The binder covered a patch of a BrnT family toxin from Burkholderiales where strands, a loop and a helix come together. That surface mixes leucine, isoleucine and tyrosine side chains with the positive charges of arginine and lysine.

Target sequence: MEITFDPAKDAINQRKHGVSLAKAEEFEWDGALAEEDARCDYGECRMIAIGYIGLRLHVAVYVDRDDARRILSLRKANSREIKRYAKA

The starting minibinder, 91 residues in four helices: QKKKKIKKSMKRLMKALKQLLKEMQQGGGVSEEEIRKELKDQARFEIELVEDMPKELKKAIKDFIKKIDKASIEEFEKLIKELEKELKKLL

Here is the predicted structure of the unmutated complex.
């Protein structure tokens, strides 16, 4: 599975969240709490996952296609998301 | 069951605090205030992660946060070791 992202979106994500989308290479996908976004646009469904990058929980928004995972957004989890992960 | 989850979380906390201190000091350019903030934030994260944390464990971690807030950087390693000893005693 290959991690991809748009460099323009990466720049925006760094400005908004202080996190590069490239950090998704370090995201622990196998242990993540993942769910499908109910809104699907033109046959592509966005996924939202709560999982670890290093020592902290993060939230990744992404779309899977073929052998690639395209990262749309990446940030640290907030309190509600941490609690949701803990309950899972 | 709950004891195993809590014990695992406390081990993760202690590993994380030790790693944060070591890595941030090695980085150079990182201020004492940044290190203090990261240590406190990591401890708060673990309190949030463990919903049914026993009061004694939660108190020990909150006391650590208070001590870090007032301590100088030379005291951080000692305080982390003291927290580890206290948590092992409570588990």
């Amino acid at each position: 599975m290959e991690i991809t992202f748009d460099p323009a979106k990466d720049a925006i994500n760094q400005r908004k969240h202080g996190v590069s989308l490239a950090k998704a290479e370090e995201f622990e996908w196998d242990g993540a709490l993942a769910e499908e976004d109910a809104r699907c646009d033109y046959g592509e469904c966005r996924m939202i996952a709560i999982g670890y990058i290093g020592l902290r929980l993060h939230v990744a928004v992404y779309v899977d296609r073929d052998d690639a995972r395209r990262i749309l957004s990446l940030r640290k989890a907030n309190s509600r998301e941490i609690k949701r992960y803990a309950k899972a | 069951q709950k004891k195993k989850k809590i014990k695992k979380s406390m081990k993760r906390l202690m590993k994380a605090l030790k790693q944060l201190l070591k890595e941030m000091q090695q980085g150079g350019g990182v201020s004492e205030e940044e290190i203090r903030k990261e240590l406190k934030d990591q401890a708060r994260f673990e309190i949030e992660l463990v919903e049914d944390m026993p009061k004694e464990l939660k108190k020990a971690i909150k006391d650590f946060i208070k001590k870090i807030d007032k301590a100088s950087i030379e005291e951080f390693e000692k305080l982390i070791k003291e927290l580890e000893k206290e948590l092992k005693k409570l588990l």

Every structure and binding outcome here was predicted from modelled complexes, and none was measured.

In the starting model, the binder's helix 1 laid Arg12 against target Tyr52, and Ala16 and Leu20 against target Leu55. From helix 2, Gln42 hydrogen-bonded to the backbone of that leucine, and Phe45 sat among target Tyr52, Arg56, Leu57 and Ile82. Binder Glu48 and Leu49 also met Ile82, with Glu48 hydrogen-bonding to target Ser79, while Glu51 in the following loop leaned on target Lys87. All substitutions were made in the binder, each time on the best design so far, which I call the template.

## Design 1

The variant with p.Ala16Lys, p.Leu20Val and p.Gln42Glu, modelled with the target, seemed a far weaker binder than the starting template. All three positions had touched target Leu55, and the variant could not be placed reliably. Lysine brought bulk and charge beside that leucine, valine shortened a hydrophobic side chain, and glutamate lacked the amide hydrogens of glutamine. Any of these could have done the damage.

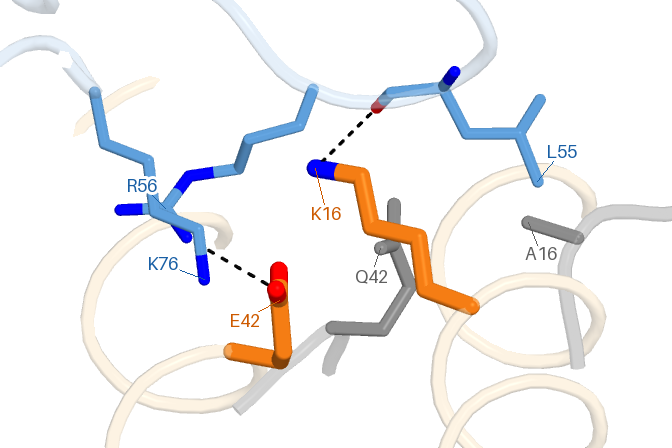
The p.Gln42Glu and p.Ala16Lys sites, with old side chains in gray, new ones in orange, and target Leu55, Arg56 and Lys76 in blue. Only one of the repeated predictions is pictured each time, with dashes for its possible hydrogen bonds; the text goes by what most predictions agree on, which may be fewer bonds.

## Design 2

Under p.Gly29Ser, predicted affinity hardly moved, and the template was kept. Neither residue made a lasting contact with the target from this loop position, which apparently tolerated a small polar side chain.

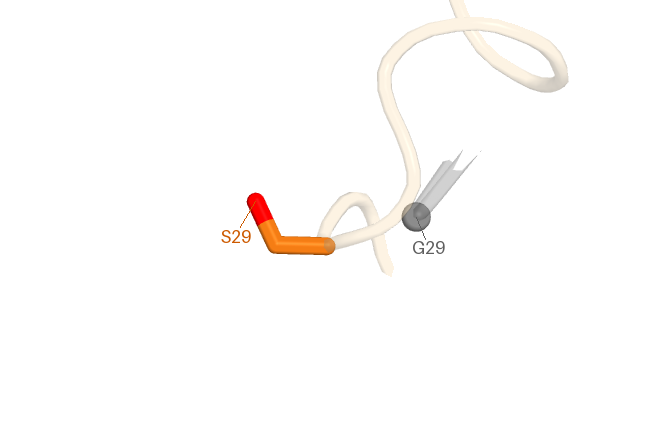
The p.Gly29Ser site, with no target residue near enough to draw.

## Design 3

With p.Lys37Asn and p.Leu83Phe, the target was predicted to be held more tightly, and this became the template. Neither position, in helices 2 and 4 respectively, engaged the target before or after, yet the interface shifted. Binder Arg12 and Lys15 came against target Leu55, and Asp41 formed a salt bridge with target Arg56. Meanwhile Leu20 lost its packing against target Leu55, as did Glu51 against target Lys87. I suspect the helices settled differently, though neither substitution can be credited alone.

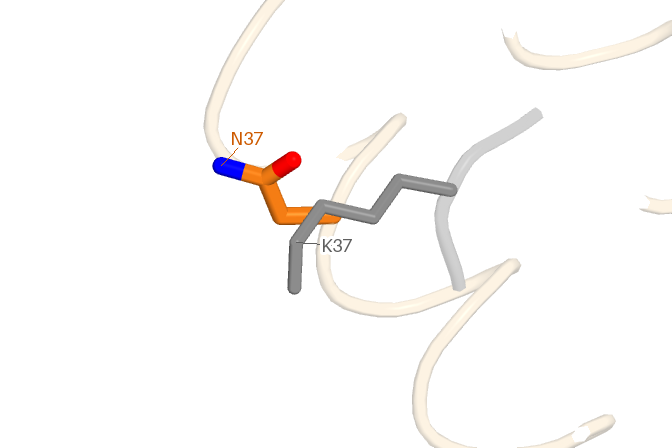
The p.Lys37Asn site, with no target residue in drawing range.

## Design 4

Once p.Ala16Ile and p.Asp69Glu were included, binding was expected to decrease sharply relative to the template. Ala16 had rested against target Leu55, whereas Asp69 in helix 3 had no stable partner on the target. No trustworthy complex emerged. Crowding by the branched isoleucine is my preferred explanation, consistent with the lysine in design 1, but it was not tested separately.

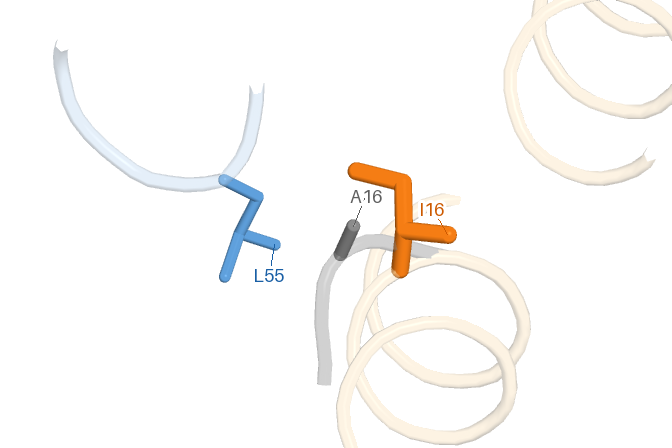
The p.Ala16Ile site beside target Leu55.

## Design 5

Under p.Asp41Pro and p.Phe45Leu, computed affinity went down steeply, and the binding mode became uncertain. In the template, Asp41 paired with target Arg56 and Lys76, and Phe45 lay among target Tyr52, Arg56, Leu57 and Ile82. Proline removed the charge and a backbone hydrogen-bond donor within helix 2, while leucine gave up the aromatic ring. Either could plausibly have been enough.

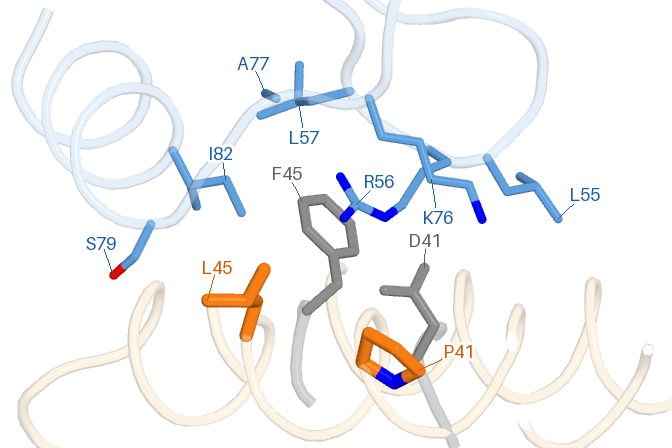
The p.Phe45Leu and p.Asp41Pro variant laid onto the earlier pose, with target residues including Arg56, Leu57, Lys76 and Ile82.

## Design 6

With p.Gln19Lys and p.Ala60Val introduced, predicted affinity fell. Gln19 in helix 1 had only grazed target Leu55, and the lysine made no persistent contact. Position 60 in helix 3 stayed out of the interface. An extra positive charge may have been unwelcome near this basic surface, but so small a change in contacts explains little.

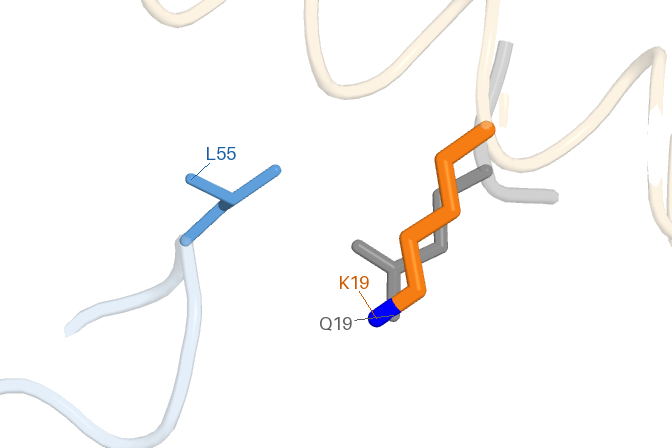
The p.Gln19Lys site with target Leu55.

## Design 7

The p.Glu48Arg and p.Glu51Ser variant looked a much weaker binder when modelled. Glu48 had lain against target Ser79, and the arginine formed a hydrogen bond to it; Ser51 lost the glancing contact of Glu51 with target Lys87. Those changes hardly account for so large a drop. Charge seems likelier, since two acids were removed and a base was added near the target's Lys83 and Lys87.

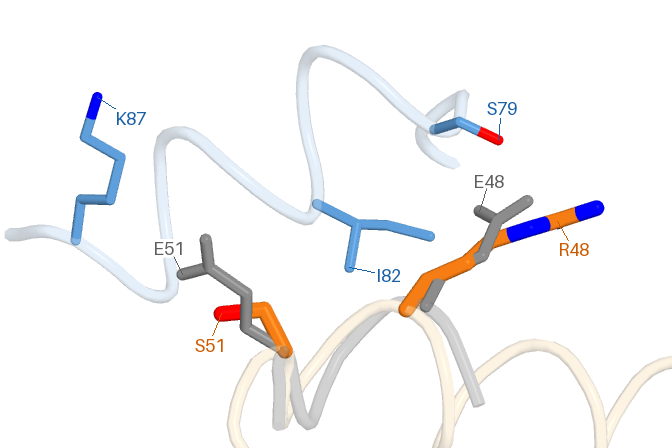
The p.Glu48Arg and p.Glu51Ser sites with target Ser79, Ile82 and Lys87.

## Design 8

Under p.Glu48Gln alone, modelled affinity moved downward. Glutamine kept the contact with target Ser79 and also reached Ile82, but elsewhere binder Asp41 lost its salt bridge to target Lys76. Because glutamine is nearly the same shape as glutamate, I infer that the negative charge mattered. That would also fit the larger loss in design 7, where it was reversed.

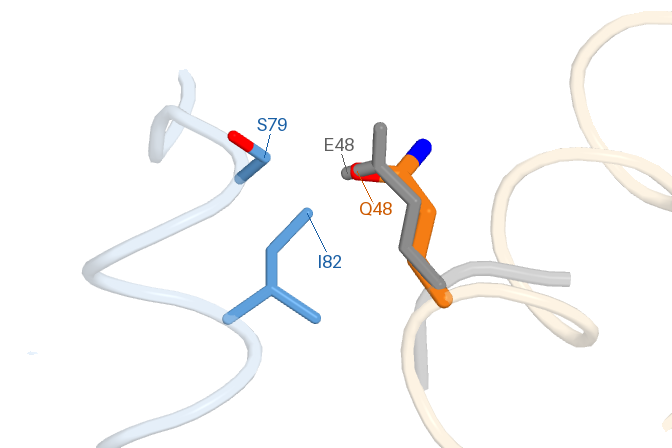
The p.Glu48Gln site with target Ser79 and Ile82.

## Design 9

With p.Phe45Leu on its own, the prediction was that the target would be held far more weakly. The phenyl ring had spanned target Tyr52, Arg56, Leu57 and Ile82, and without it the binder found no convincing placement. Hydrophobicity alone was evidently insufficient: leucine probably lacked the reach and flat face to fill this site. This substitution could account for design 5, leaving the cost of the proline unknown.

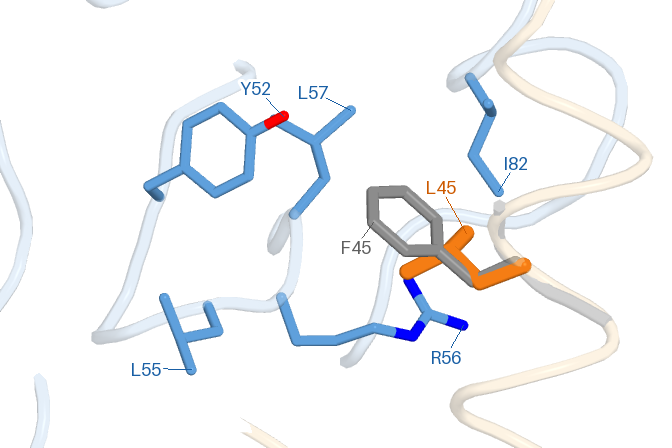
The p.Phe45Leu variant superimposed on the earlier pose, with target Tyr52, Leu55, Arg56, Leu57 and Ile82.

## Design 10

Once p.Arg12Ile and p.Phe45Gln were made, expected binding dropped far below the template's. Arg12 had stretched across target Tyr52 and Leu55, and the new model was too uncertain to show what replaced those contacts. The isoleucine may have contributed, but putting a polar amide in the largely hydrophobic site of binder Phe45 seems reason enough.

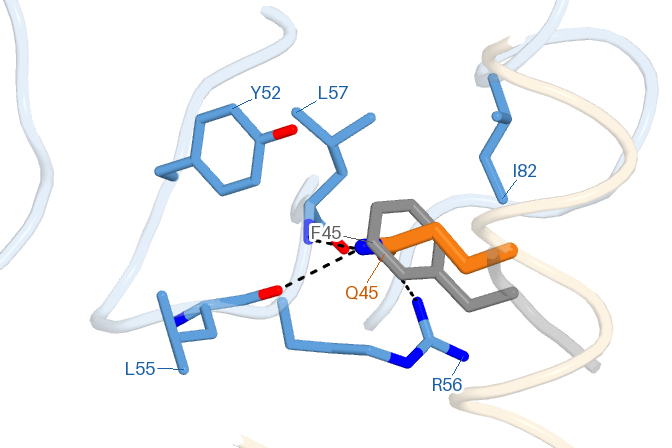
The p.Phe45Gln site among target Tyr52, Leu55, Arg56, Leu57 and Ile82.

## Design 11

Under p.Phe45Trp and p.Leu49Phe, predicted affinity went down by a wide margin, leaving no dependable arrangement to inspect. The original residues sat a helical turn apart and shared target Ile82. Enlarging both may have overfilled the space and held helix 2 away from the target, although the pair cannot tell us whether either would have fitted alone.

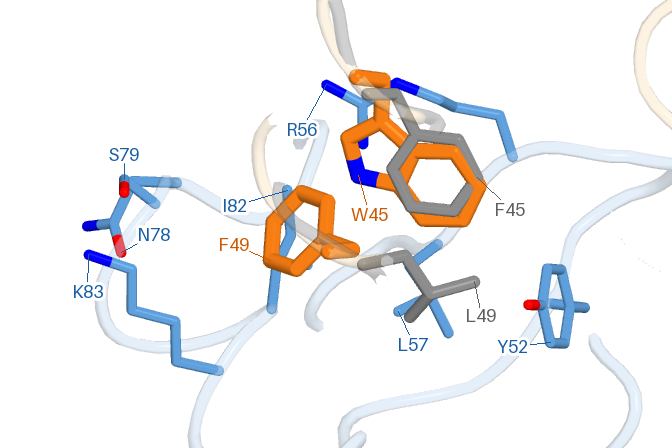
The p.Phe45Trp and p.Leu49Phe variant laid onto the earlier pose, with target residues including Tyr52, Arg56, Leu57 and Ile82.

## Design 12

With p.Ala16Arg, p.Asp41His and p.Leu49Ser introduced, computed affinity fell heavily, and the complex was poorly defined. Arginine put a long side chain where alanine had met target Leu55. Histidine removed the acid facing target Arg56 and Lys76, and serine withdrew the hydrophobic surface offered to target Ile82. Each was a plausible liability, so I cannot apportion the loss.

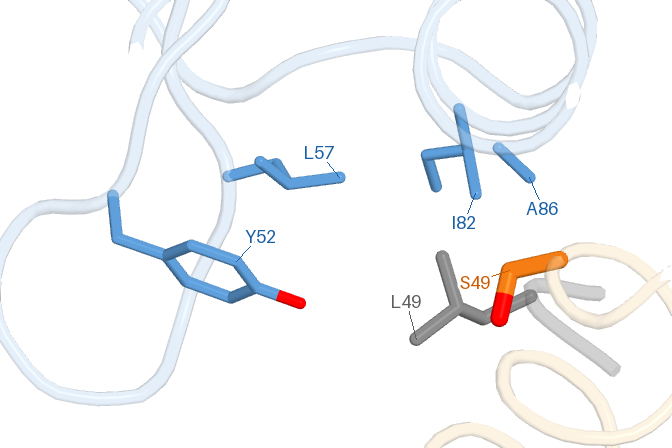
The p.Leu49Ser site with target Tyr52, Leu57, Ile82 and Ala86.

## Design 13

The p.Lys40Ile variant appeared a stronger binder in the modelled complex and became the template. Neither side chain at this helix 2 position made a sustained contact with the target, so the contacts do not explain the gain. Removing a positive charge next to binder Asp41 may have eased the approach to a basic surface, or isoleucine may have improved the binder's own packing.

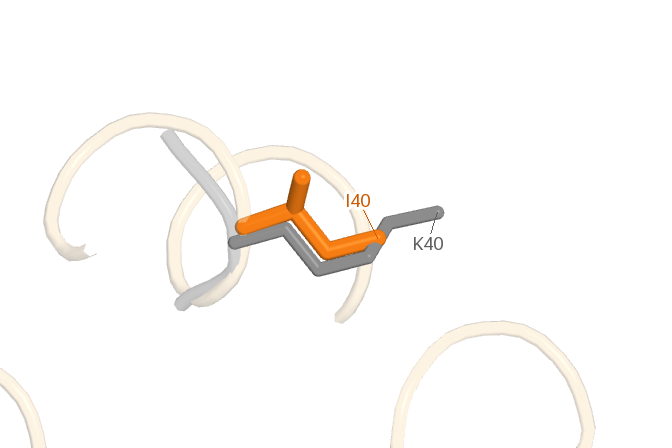
The p.Lys40Ile site, with no target residue close enough to show.

## Design 14

Under p.Lys62Glu and p.Ile73Pro, predicted affinity moved sharply downward. Neither original residue, in helices 3 and 4 respectively, had engaged the target, yet the variant could not be positioned with any assurance. I would suspect the fold: exchanging a large hydrophobic residue for proline could have disturbed helix 4 or its packing against the other helices.

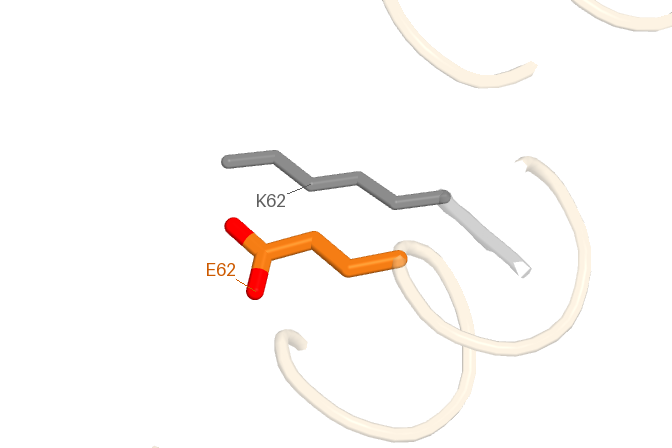
The p.Lys62Glu site, too far from the target for any of its residues to appear.

## Design 15

With p.Glu34Gln and p.Glu51Gly, the target was expected to be held more tightly, and both were carried forward. Position 34 in helix 2 and position 51 in the loop lacked stable target contacts in both template and variant. Glycine might have let the end of helix 2 relax, but the contacts offer no explanation. Since both substitutions removed acids, a more negative binder was clearly not always favored.

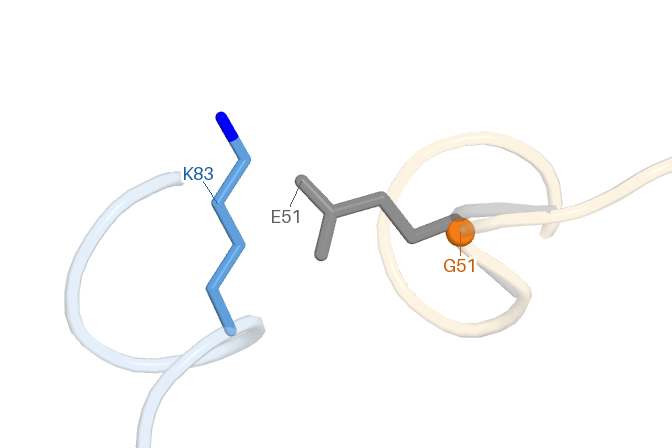
The p.Glu51Gly site with target Lys83.

## Design 16

Once p.Leu87Ile was made, binding was expected to stay about level with the template, which was retained. This exchange between isomers in helix 4 involved no regular contact with the target in either form.

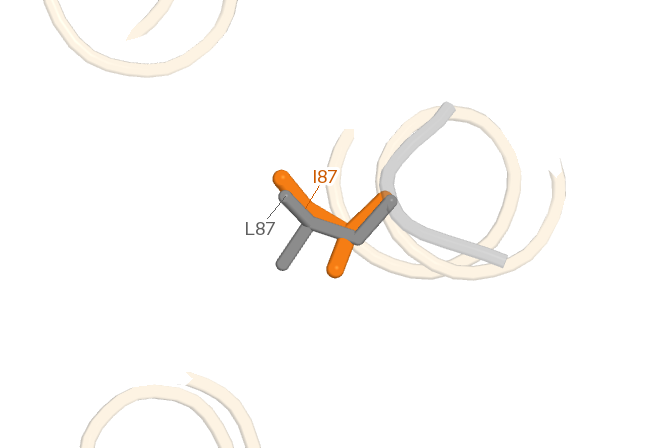
The p.Leu87Ile site, with no target residue near enough to draw.

## Design 17

Under p.Ile40Lys, p.Val50Thr and p.Glu75Asp, computed affinity went down. None of these positions in helices 2 and 4 engaged the target directly, although binder Arg12 slipped away from target Leu55. Restoring Lys40 undid the substitution that had helped in design 13, which makes it the natural suspect, but the other two may have contributed.

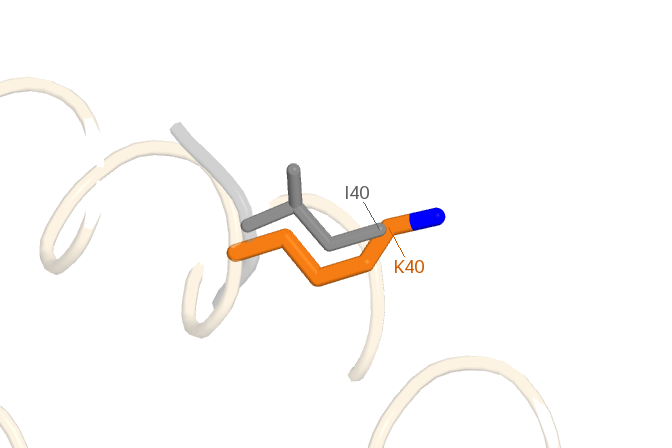
The p.Ile40Lys site, with no target residue in drawing range.

## Design 18

With p.Lys15Gly, p.Glu38Lys and p.Leu49Arg introduced, predicted affinity fell drastically, and no credible binding geometry remained. In the template, Lys15 lay against target Leu55, Glu38 formed a salt bridge with target Lys76, and Leu49 met target Ile82. Glycine removed a side chain and may have loosened helix 1, lysine set like charges opposite each other, and arginine brought charge to a hydrophobic contact. All three could have hurt.

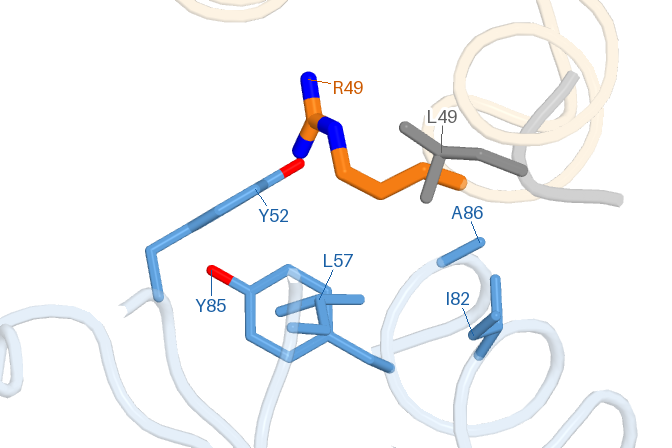
The p.Leu49Arg site with target Tyr52, Leu57, Ile82, Tyr85 and Ala86.

## Design 19

The variant combining p.Ala60Val, p.Lys62Glu and p.Leu87Ile was modelled as a stronger binder and became the template. These positions in helices 3 and 4 made no lasting target contact before or after, so any effect was presumably indirect. The first two had appeared in designs 6 and 14, which shifts suspicion there toward p.Gln19Lys and p.Ile73Pro, although the template had since changed. The third had been neutral alone.

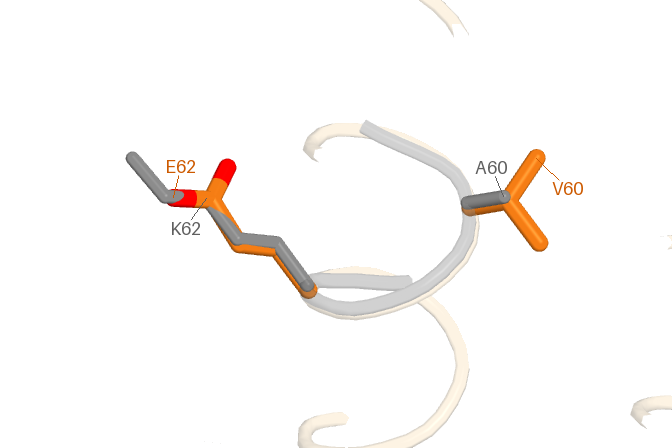
The p.Ala60Val and p.Lys62Glu sites, with no target residue close enough to show.

## What the predictions favor

Design 19 was the best overall, with far stronger predicted binding than the start and a confidently modelled interface.

Its sequence: QKKKKIKKSMKRLMKALKQLLKEMQQGGGVSEEQIRNELIDQARFEIELVGDMPKELKKVIEDFIKKIDKASIEEFEKLIKEFEKEIKKLL

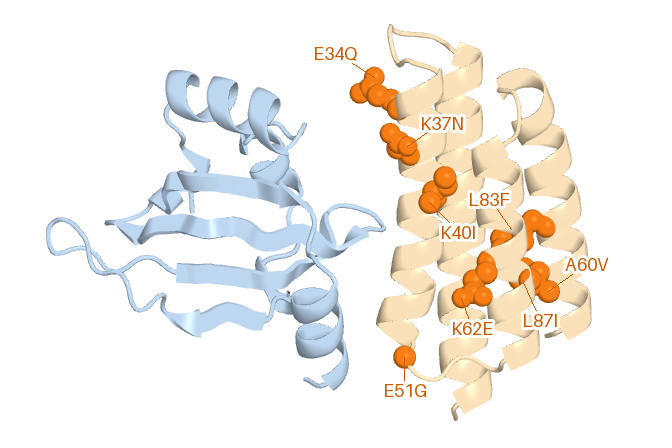
The whole final complex, with the target in pale blue, the binder in pale orange and side chains that differ from the start as orange spheres.

It carried p.Glu34Gln, p.Lys37Asn, p.Lys40Ile, p.Glu51Gly, p.Ala60Val, p.Lys62Glu, p.Leu83Phe and p.Leu87Ile. None of these residues belonged to the final interface, so the predicted gains came from changing the surroundings of side chains already present.

The predictions favor a hydrophobic centre on helix 2. The clearest requirement is binder Phe45, against target Tyr52, Arg56, Leu57 and Ile82, with Leu49 beside it on Ile82. Around target Leu55, they favor a small Ala16, the long side chains of Arg12 and Lys15, and a hydrogen bond from Gln42 to the target backbone, although these positions and Leu49 were only changed in combinations. Acids belong where they meet the target's bases: binder Glu38 with Lys76, Asp41 with Arg56 and Lys76, and Glu48 with Lys83 as well as Ser79. Just outside the interface, isoleucine is preferred to lysine at binder position 40.

The changes to avoid in the binder are losing the ring at 45 or the charge at 48 and, with less certainty, enlarging 45 and 49 together, adding bulk at 16, making 49 polar, placing positive charge opposite the target's basic residues, or putting proline in a helix.